# Edits to a minibinder against a nickel-type superoxide dismutase maturation protease

The target was the nickel-type superoxide dismutase maturation protease from the Terrabacteria group, or possibly one domain of it.

Target sequence: MLPMDGLRASQAGDYWRWLCRRYRRFRVTGRSMLPTLNPGTELLYNPHAYQQQAPAPGDIVIAQHPQQPDLPIVKRVELILPDGAIVLRGDNRAESSDSLAFGPVAPALILGRVICTFP

Starting binder sequence: VSYIPYEEFRRRLRELFAEFARIARELGIELPPPVELDSEEDYRDRPRLYDDLVDFLAAWLRARRPVARRFGEEVVARFAELLRALAAQ

Folding the sequences together gives this model.
Amino acid sequence: MLPMDGLRASQAGDYWRWLCRRYRRFRVTGRSMLPTLNPGTELLYNPHAYQQQAPAPGDIVIAQHPQQPDLPIVKRVELILPDGAIVLRGDNRAESSDSLAFGPVAPALILGRVICTFP
Amino acid sequence: VSYIPYEEFRRRLRELFAEFARIARELGIELPPPVELDSEEDYRDRPRLYDDLVDFLAAWLRARRPVARRFGEEVVARFAELLRALAAQ
Repeated sequence: MLPMDGLRASQAGDYWRWLCRRYRRFRVTGRSMLPTLNPGTELLYNPHAYQQQAPAPGDIVIAQHPQQPDLPIVKRVELILPDGAIVLRGDNRAESSDSLAFGPVAPALILGRVICTFP
Repeated sequence: VSYIPYEEFRRRLRELFAEFARIARELGIELPPPVELDSEEDYRDRPRLYDDLVDFLAAWLRARRPVARRFGEEVVARFAELLRALAAQ
């Protein structure tokens, strides 16, 4: 972002627009990440976060559901198995459908790392 | 992925923990207590059992030394197989 203008009318809007082009949005629709993420919360995630590194335990990620290919989900990385498969769990254990239901997922199903809530 | 009956799952789990203990003793690695299945009711509490098994495996992976990596790989693969089977319905 160019500094020449700190107070120029377009700059705050330009920053948010730049973030939206670089990152992707995801809307939380379920209760599986309570209390960390409320239903209806908008997230930004980096689809390129894992091109050069593996997910780490504690990361919140967007993943493709292994049994429903058009269904992206948000979960926390709990464990990386030695073969690279990733155990995903929701923060709300009682109301999460995650690796307990569908097993560890292949790294290719991880779509990106959640960066922040949006706005 | 196949359902594993309680008695078979318990037997395979005990065998795996015995192997982890053997390797840990030989290599001087400290491990958390093994996960025990004392009843079929414990087996039906899948979320708790799954979390306990994941916690144990995470502790093993943190504690192993580079030389132990080779000795434990087959045992870890069999453990991961049980985790996958536990997730199946």

All structures and outcomes were predicted by computation, and none was measured experimentally.

## Tyr50→Arg and Ala87→Gly

After Tyr50→Arg and Ala87→Gly, the modelled interface was plausibly far less stable than in the starting design, which remained the parent. Binder Tyr50, in helix 3, had packed against target Val87, Ser99 and Leu100, and binder Ala87, in helix 4, against the same leucine. The variant could not be placed reliably on the target. Lost nonpolar packing was a likely cause, though neither edit was isolated.

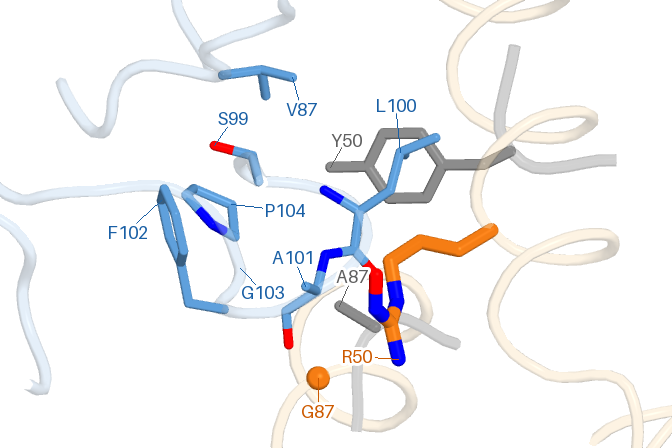
Tyr50→Arg and Ala87→Gly near target Val87, Ser99 and Leu100, with old side chains in gray, new ones in orange and target residues in blue. Each close-up shows one of several predicted models, with close polar atoms joined by dashes; the text counts only contacts that most of the models share.

## Leu57→Tyr

Assessed with Leu57→Tyr, the binder was predicted to underperform the parent by a wide margin. Leu57, in binder helix 3, had rested against target Leu79. No dependable binding geometry emerged with tyrosine, whose larger, rigid ring may have fitted this aliphatic contact poorly.

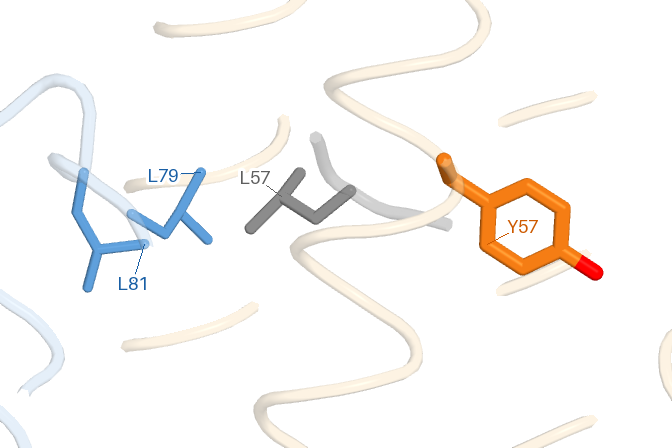
Leu57→Tyr laid onto the parent's pose, with target Leu79 and Leu81.

## Arg64→Phe

Under Arg64→Phe, predicted affinity moved downward. Arg64, in binder helix 3, had made no persistent contact with the target, and the variant's placement was uncertain, so contacts did not explain the loss.

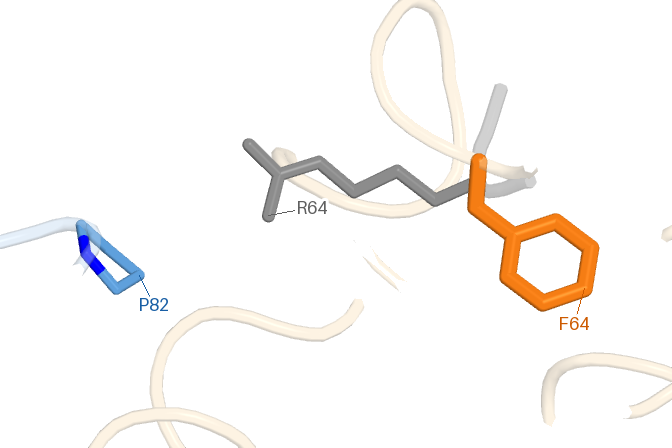
Arg64→Phe with target Pro82.

## Ala87→His

Ala87→His seemed to leave predicted affinity about intact, and the parent was retained. In place of alanine's packing against target Leu100, the histidine hydrogen-bonded to the backbone of target Ser99 and Leu100 and lay against Gly103. Elsewhere, binder Asp55 gained a salt bridge to target Arg93, while binder Arg84 lost its packing against target Pro104. These gains and losses may have cancelled.

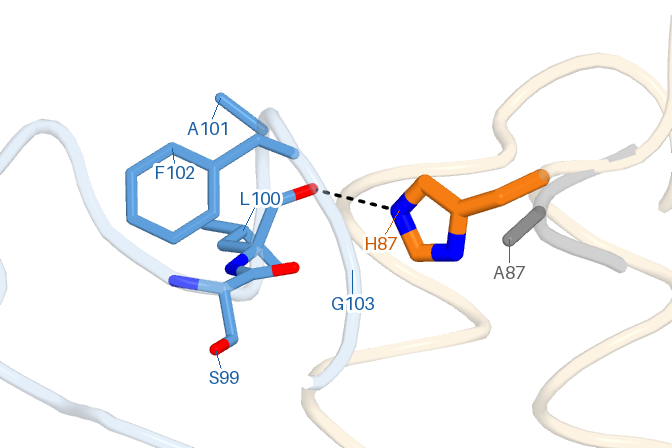
Ala87→His with the old binder laid onto the new pose, beside target Ser99, Leu100 and Gly103.

## Leu61→Asp and Arg84→Met

In the presence of Leu61→Asp and Arg84→Met, computed binding appeared diminished. Leu61, in binder helix 3, had only grazed target Leu79, Ile80 and Pro82, whereas Arg84, in binder helix 4, had formed a salt bridge with target Asp83 and packed against Pro104. The new complex was poorly defined. Uncharged methionine could not have kept the bridge, but the aspartate may also have contributed.

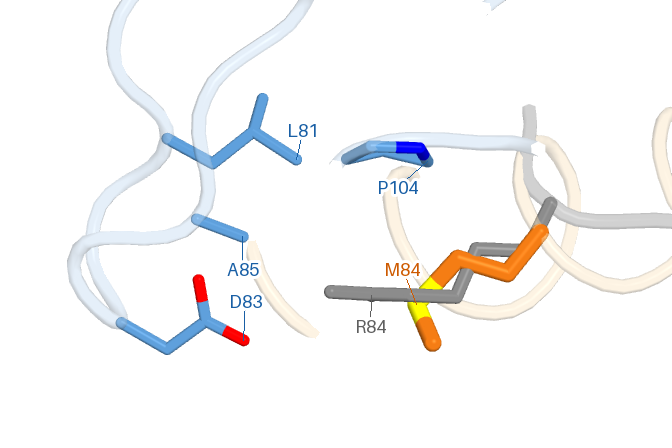
Arg84→Met with target Leu81, Asp83, Ala85 and Pro104.

## Tyr50→Ala

In the Tyr50→Ala variant, the binder's predicted hold on the target was much weaker. The edit removed the ring that had covered target Val87, Ser99 and Leu100, and no reliable arrangement remained. This suggested that the patch needed a broad side chain, and that losing the tyrosine could have sufficed to impair the earlier double variant.

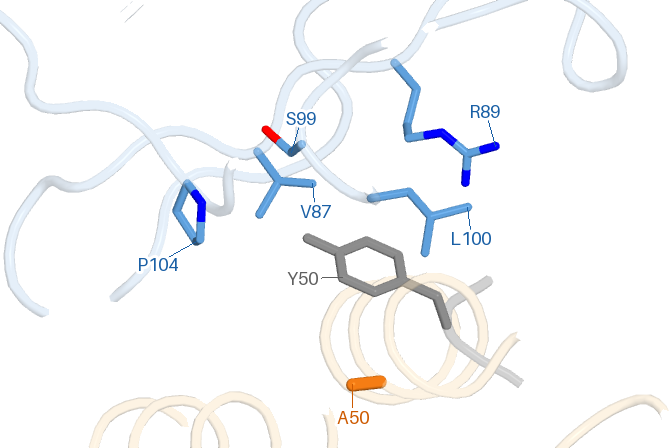
Tyr50→Ala laid onto the parent's pose, near target Val87, Ser99 and Leu100.

## Arg84→Ala

The modelled interface after Arg84→Ala was plausibly much less stable. Alanine had neither the charge to pair with target Asp83 nor arginine's reach toward target Pro104. Although the variant's geometry was uncertain, this single edit indicated that binder Arg84 mattered on its own.

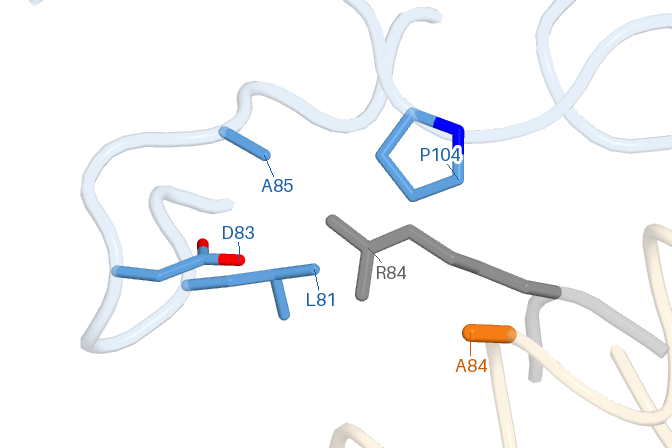
Arg84→Ala near target Asp83 and Pro104.

## Arg84→Ser

With Arg84→Ser, the binder underperformed the parent in the predictions. A small polar group apparently could not replace arginine's contacts with target Asp83 and Pro104. No trustworthy placement was obtained, so contacts could not show why the loss was milder than with alanine.

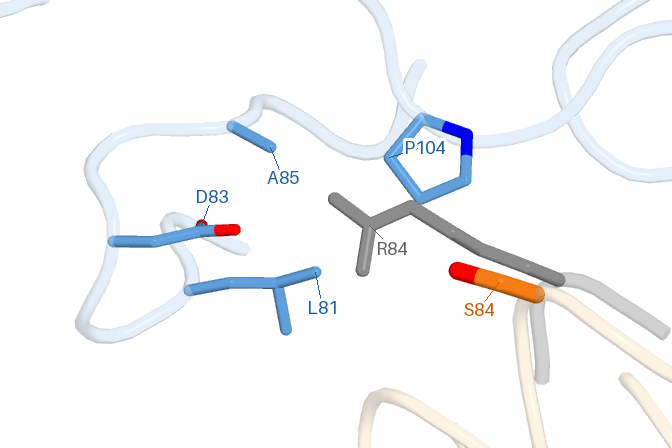
Arg84→Ser near target Asp83 and Pro104.

## Leu61→Gln, Arg69→Pro and Glu73→Asp

Under Leu61→Gln, Arg69→Pro and Glu73→Asp, predicted affinity moved upward, and this variant became the parent. Binder Gln61 replaced leucine's marginal contacts with a hydrogen bond to the backbone of target Ile80, a strand residue. Asp73, in binder helix 4, packed against target Pro82, whereas the longer glutamate had made no lasting contact. Binder loop position 69 had no steady partner before or after. Either new contact could have helped, as could a stiffer loop, but the edits were not separated.

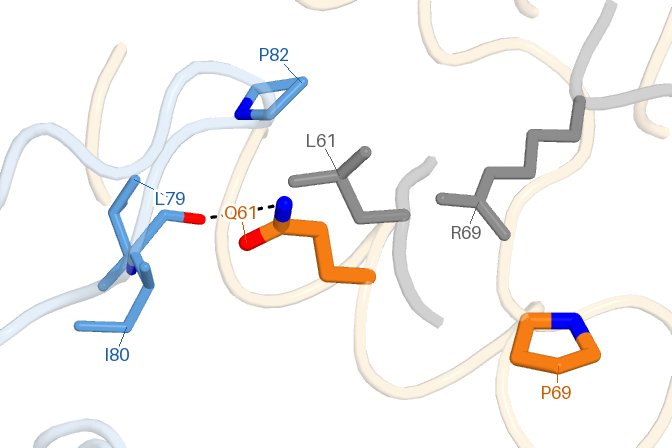
Leu61→Gln and Arg69→Pro with target Leu79, Ile80 and Pro82.

## Arg46→Pro, Tyr50→His and Arg84→Glu

Together, Arg46→Pro, Tyr50→His and Arg84→Glu seemed to diminish predicted affinity greatly. Arg46, in binder helix 3, had only brushed target Leu100, while binder Tyr50 had packed against target Ser99 and Leu100, and binder Arg84 had paired with target Asp83. The variant had no well-defined placement. The smaller, more polar ring and the reversed charge were both plausible causes.

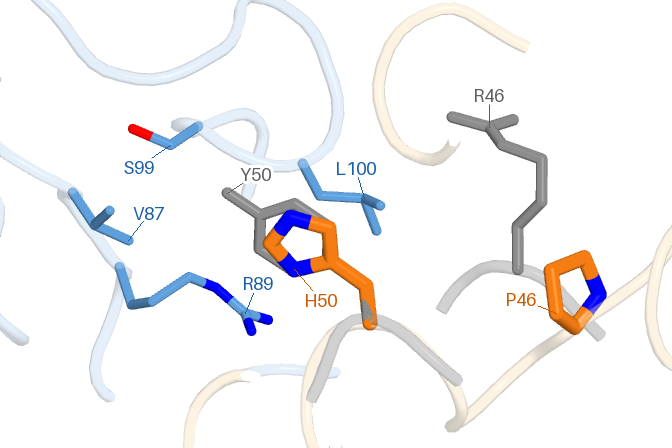
Tyr50→His and Arg46→Pro laid onto the parent's pose, with target Val87, Arg89, Ser99 and Leu100.

## Ile23→Arg

In the presence of Ile23→Arg, modelled binding appeared enhanced, and the edit was carried forward. Neither residue at this site in binder helix 1 made sustained contact with the target, leaving the gain unexplained by contacts.

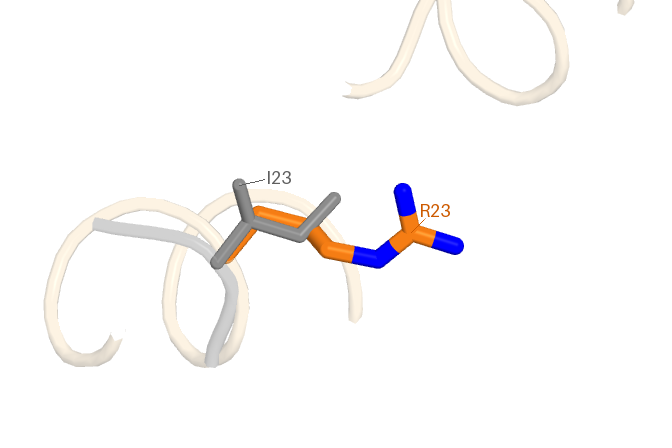
Ile23→Arg, with no target residue close enough to be drawn.

## Phe20→Met and Ala77→Ser

In the variant with Phe20→Met and Ala77→Ser, the binder's computed hold was stronger, and both edits entered the parent. Position 20, in binder helix 1, still lacked a steady target contact, and position 77, in helix 4, still only skimmed target Pro82. The contacts did not account for the improvement, which may have reflected altered packing within the binder.

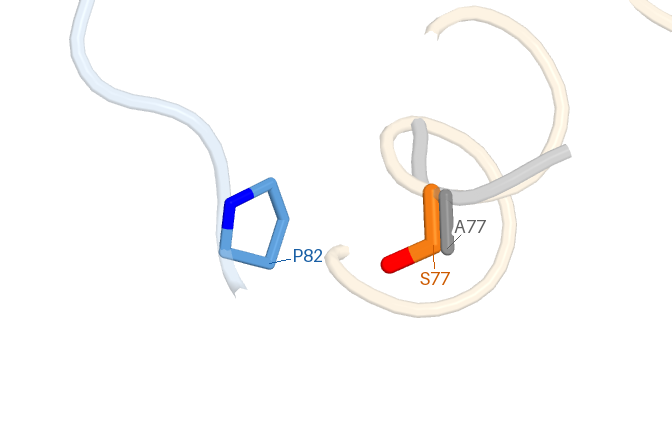
Ala77→Ser with target Pro82.

## Leu57→Phe

After Leu57→Phe, the predicted interface was plausibly far less stable. Binder Leu57 had still rested on target Leu79, and phenylalanine gave no credible placement. Because tyrosine had behaved similarly, the aromatic ring's bulk or shape was a likelier cause than tyrosine's hydroxyl.

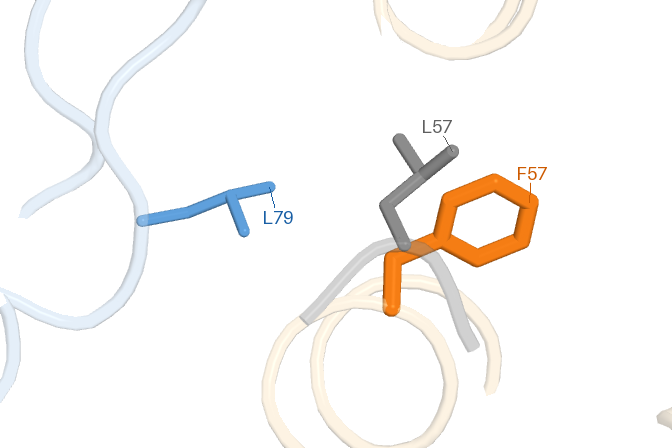
Leu57→Phe with target Leu79.

## Arg46→Pro

Assessed with Arg46→Pro as the only edit, the binder was predicted to outperform the parent, and replaced it. Proline, like arginine, touched target Leu100 only lightly, while binder Gln61 gained packing against target Leu79. Proline's restricted backbone may have helped to position helix 3. The result also suggested that the earlier triple variant containing this edit had suffered from its other substitutions.

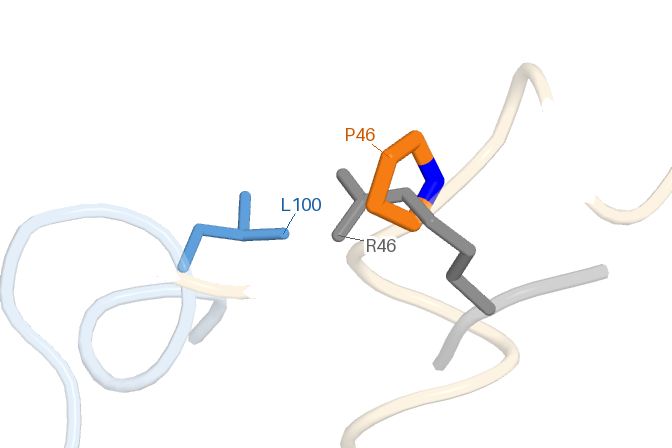
Arg46→Pro with target Leu100.

## Asp73→Gly

Under Asp73→Gly, computed affinity moved sharply downward. Glycine removed the side chain that had lain against target Pro82, and the binding geometry became uncertain. Both the lost contact and glycine's tendency to destabilize helices may have contributed.

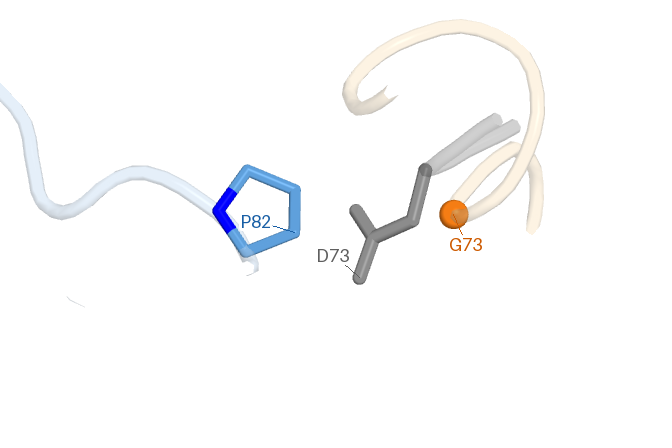
Asp73→Gly with target Pro82.

## Val54→Gln

Val54→Gln seemed to diminish predicted affinity severely. Val54, in binder helix 3, had contacted target Glu78 and Leu79 at the start, but packed against target Val87 and Arg89 in the parent. The variant could not be positioned with confidence, perhaps because a longer, polar side chain fitted poorly between the helix and the target's strands.

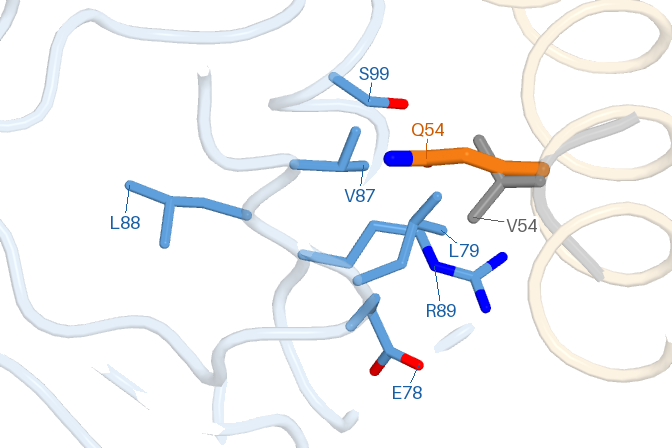
Val54→Gln laid onto the parent's pose, near target Glu78, Leu79, Val87 and Arg89.

## Arg84→Glu

In the presence of Arg84→Glu, modelled binding appeared greatly diminished. Binder Arg84 had still engaged target Asp83 and Pro104, and no reliable complex was obtained without it. Glutamate may have repelled the aspartate, although the losses with neutral replacements suggested that removing arginine was already costly.

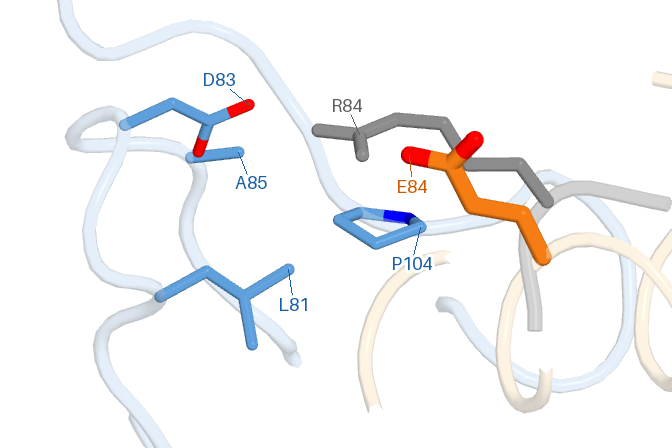
Arg84→Glu near target Asp83 and Pro104.

## Final design and target preferences

The best design carried Phe20→Met, Ile23→Arg, Arg46→Pro, Leu61→Gln, Arg69→Pro, Glu73→Asp and Ala77→Ser. It was predicted to be far better than the starting binder, and its interface was modelled with confidence.

Final binder sequence: VSYIPYEEFRRRLRELFAEMARRARELGIELPPPVELDSEEDYRDPPRLYDDLVDFLAAWQRARRPVAPRFGDEVVSRFAELLRALAAQ

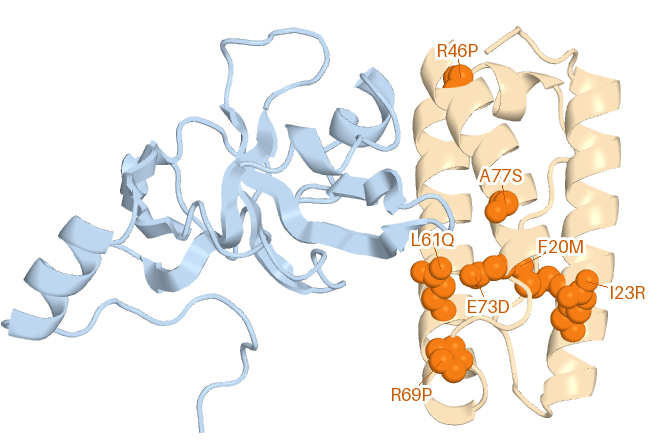
The whole final complex, with the target in pale blue, the binder in pale orange and side chains that differ from the start as orange spheres.

The predictions favored an interface carried by binder helices 3 and 4. In helix 3, they preferred the broad ring of Tyr50 against target Ser99, compact nonpolar Val54 against target Val87 and Arg89, and aliphatic Leu57 against target Leu79. The amide of binder Gln61 bonded to the target Ile80 backbone, although its benefit was never isolated. Among positions never edited, binder Pro47 packed against target Leu100, binder Asp51 paired with target Arg89, and binder Asp55 with target Arg89 and Arg93.

In helix 4, the predictions favored the long, positively charged Arg84 beside target Asp83 and Pro104, and aspartate over glycine at binder position 73, against target Pro82. Binder Val76 and Ala80, also unedited, added nonpolar packing against target Pro82 and Leu81, respectively, while binder position 87 tolerated alanine or histidine. The binder changes to avoid, according to the predictions, were loss of the tyrosine at 50, glutamine at 54, aromatic rings at 57, phenylalanine at 64, glycine at 73 and every tested replacement of Arg84.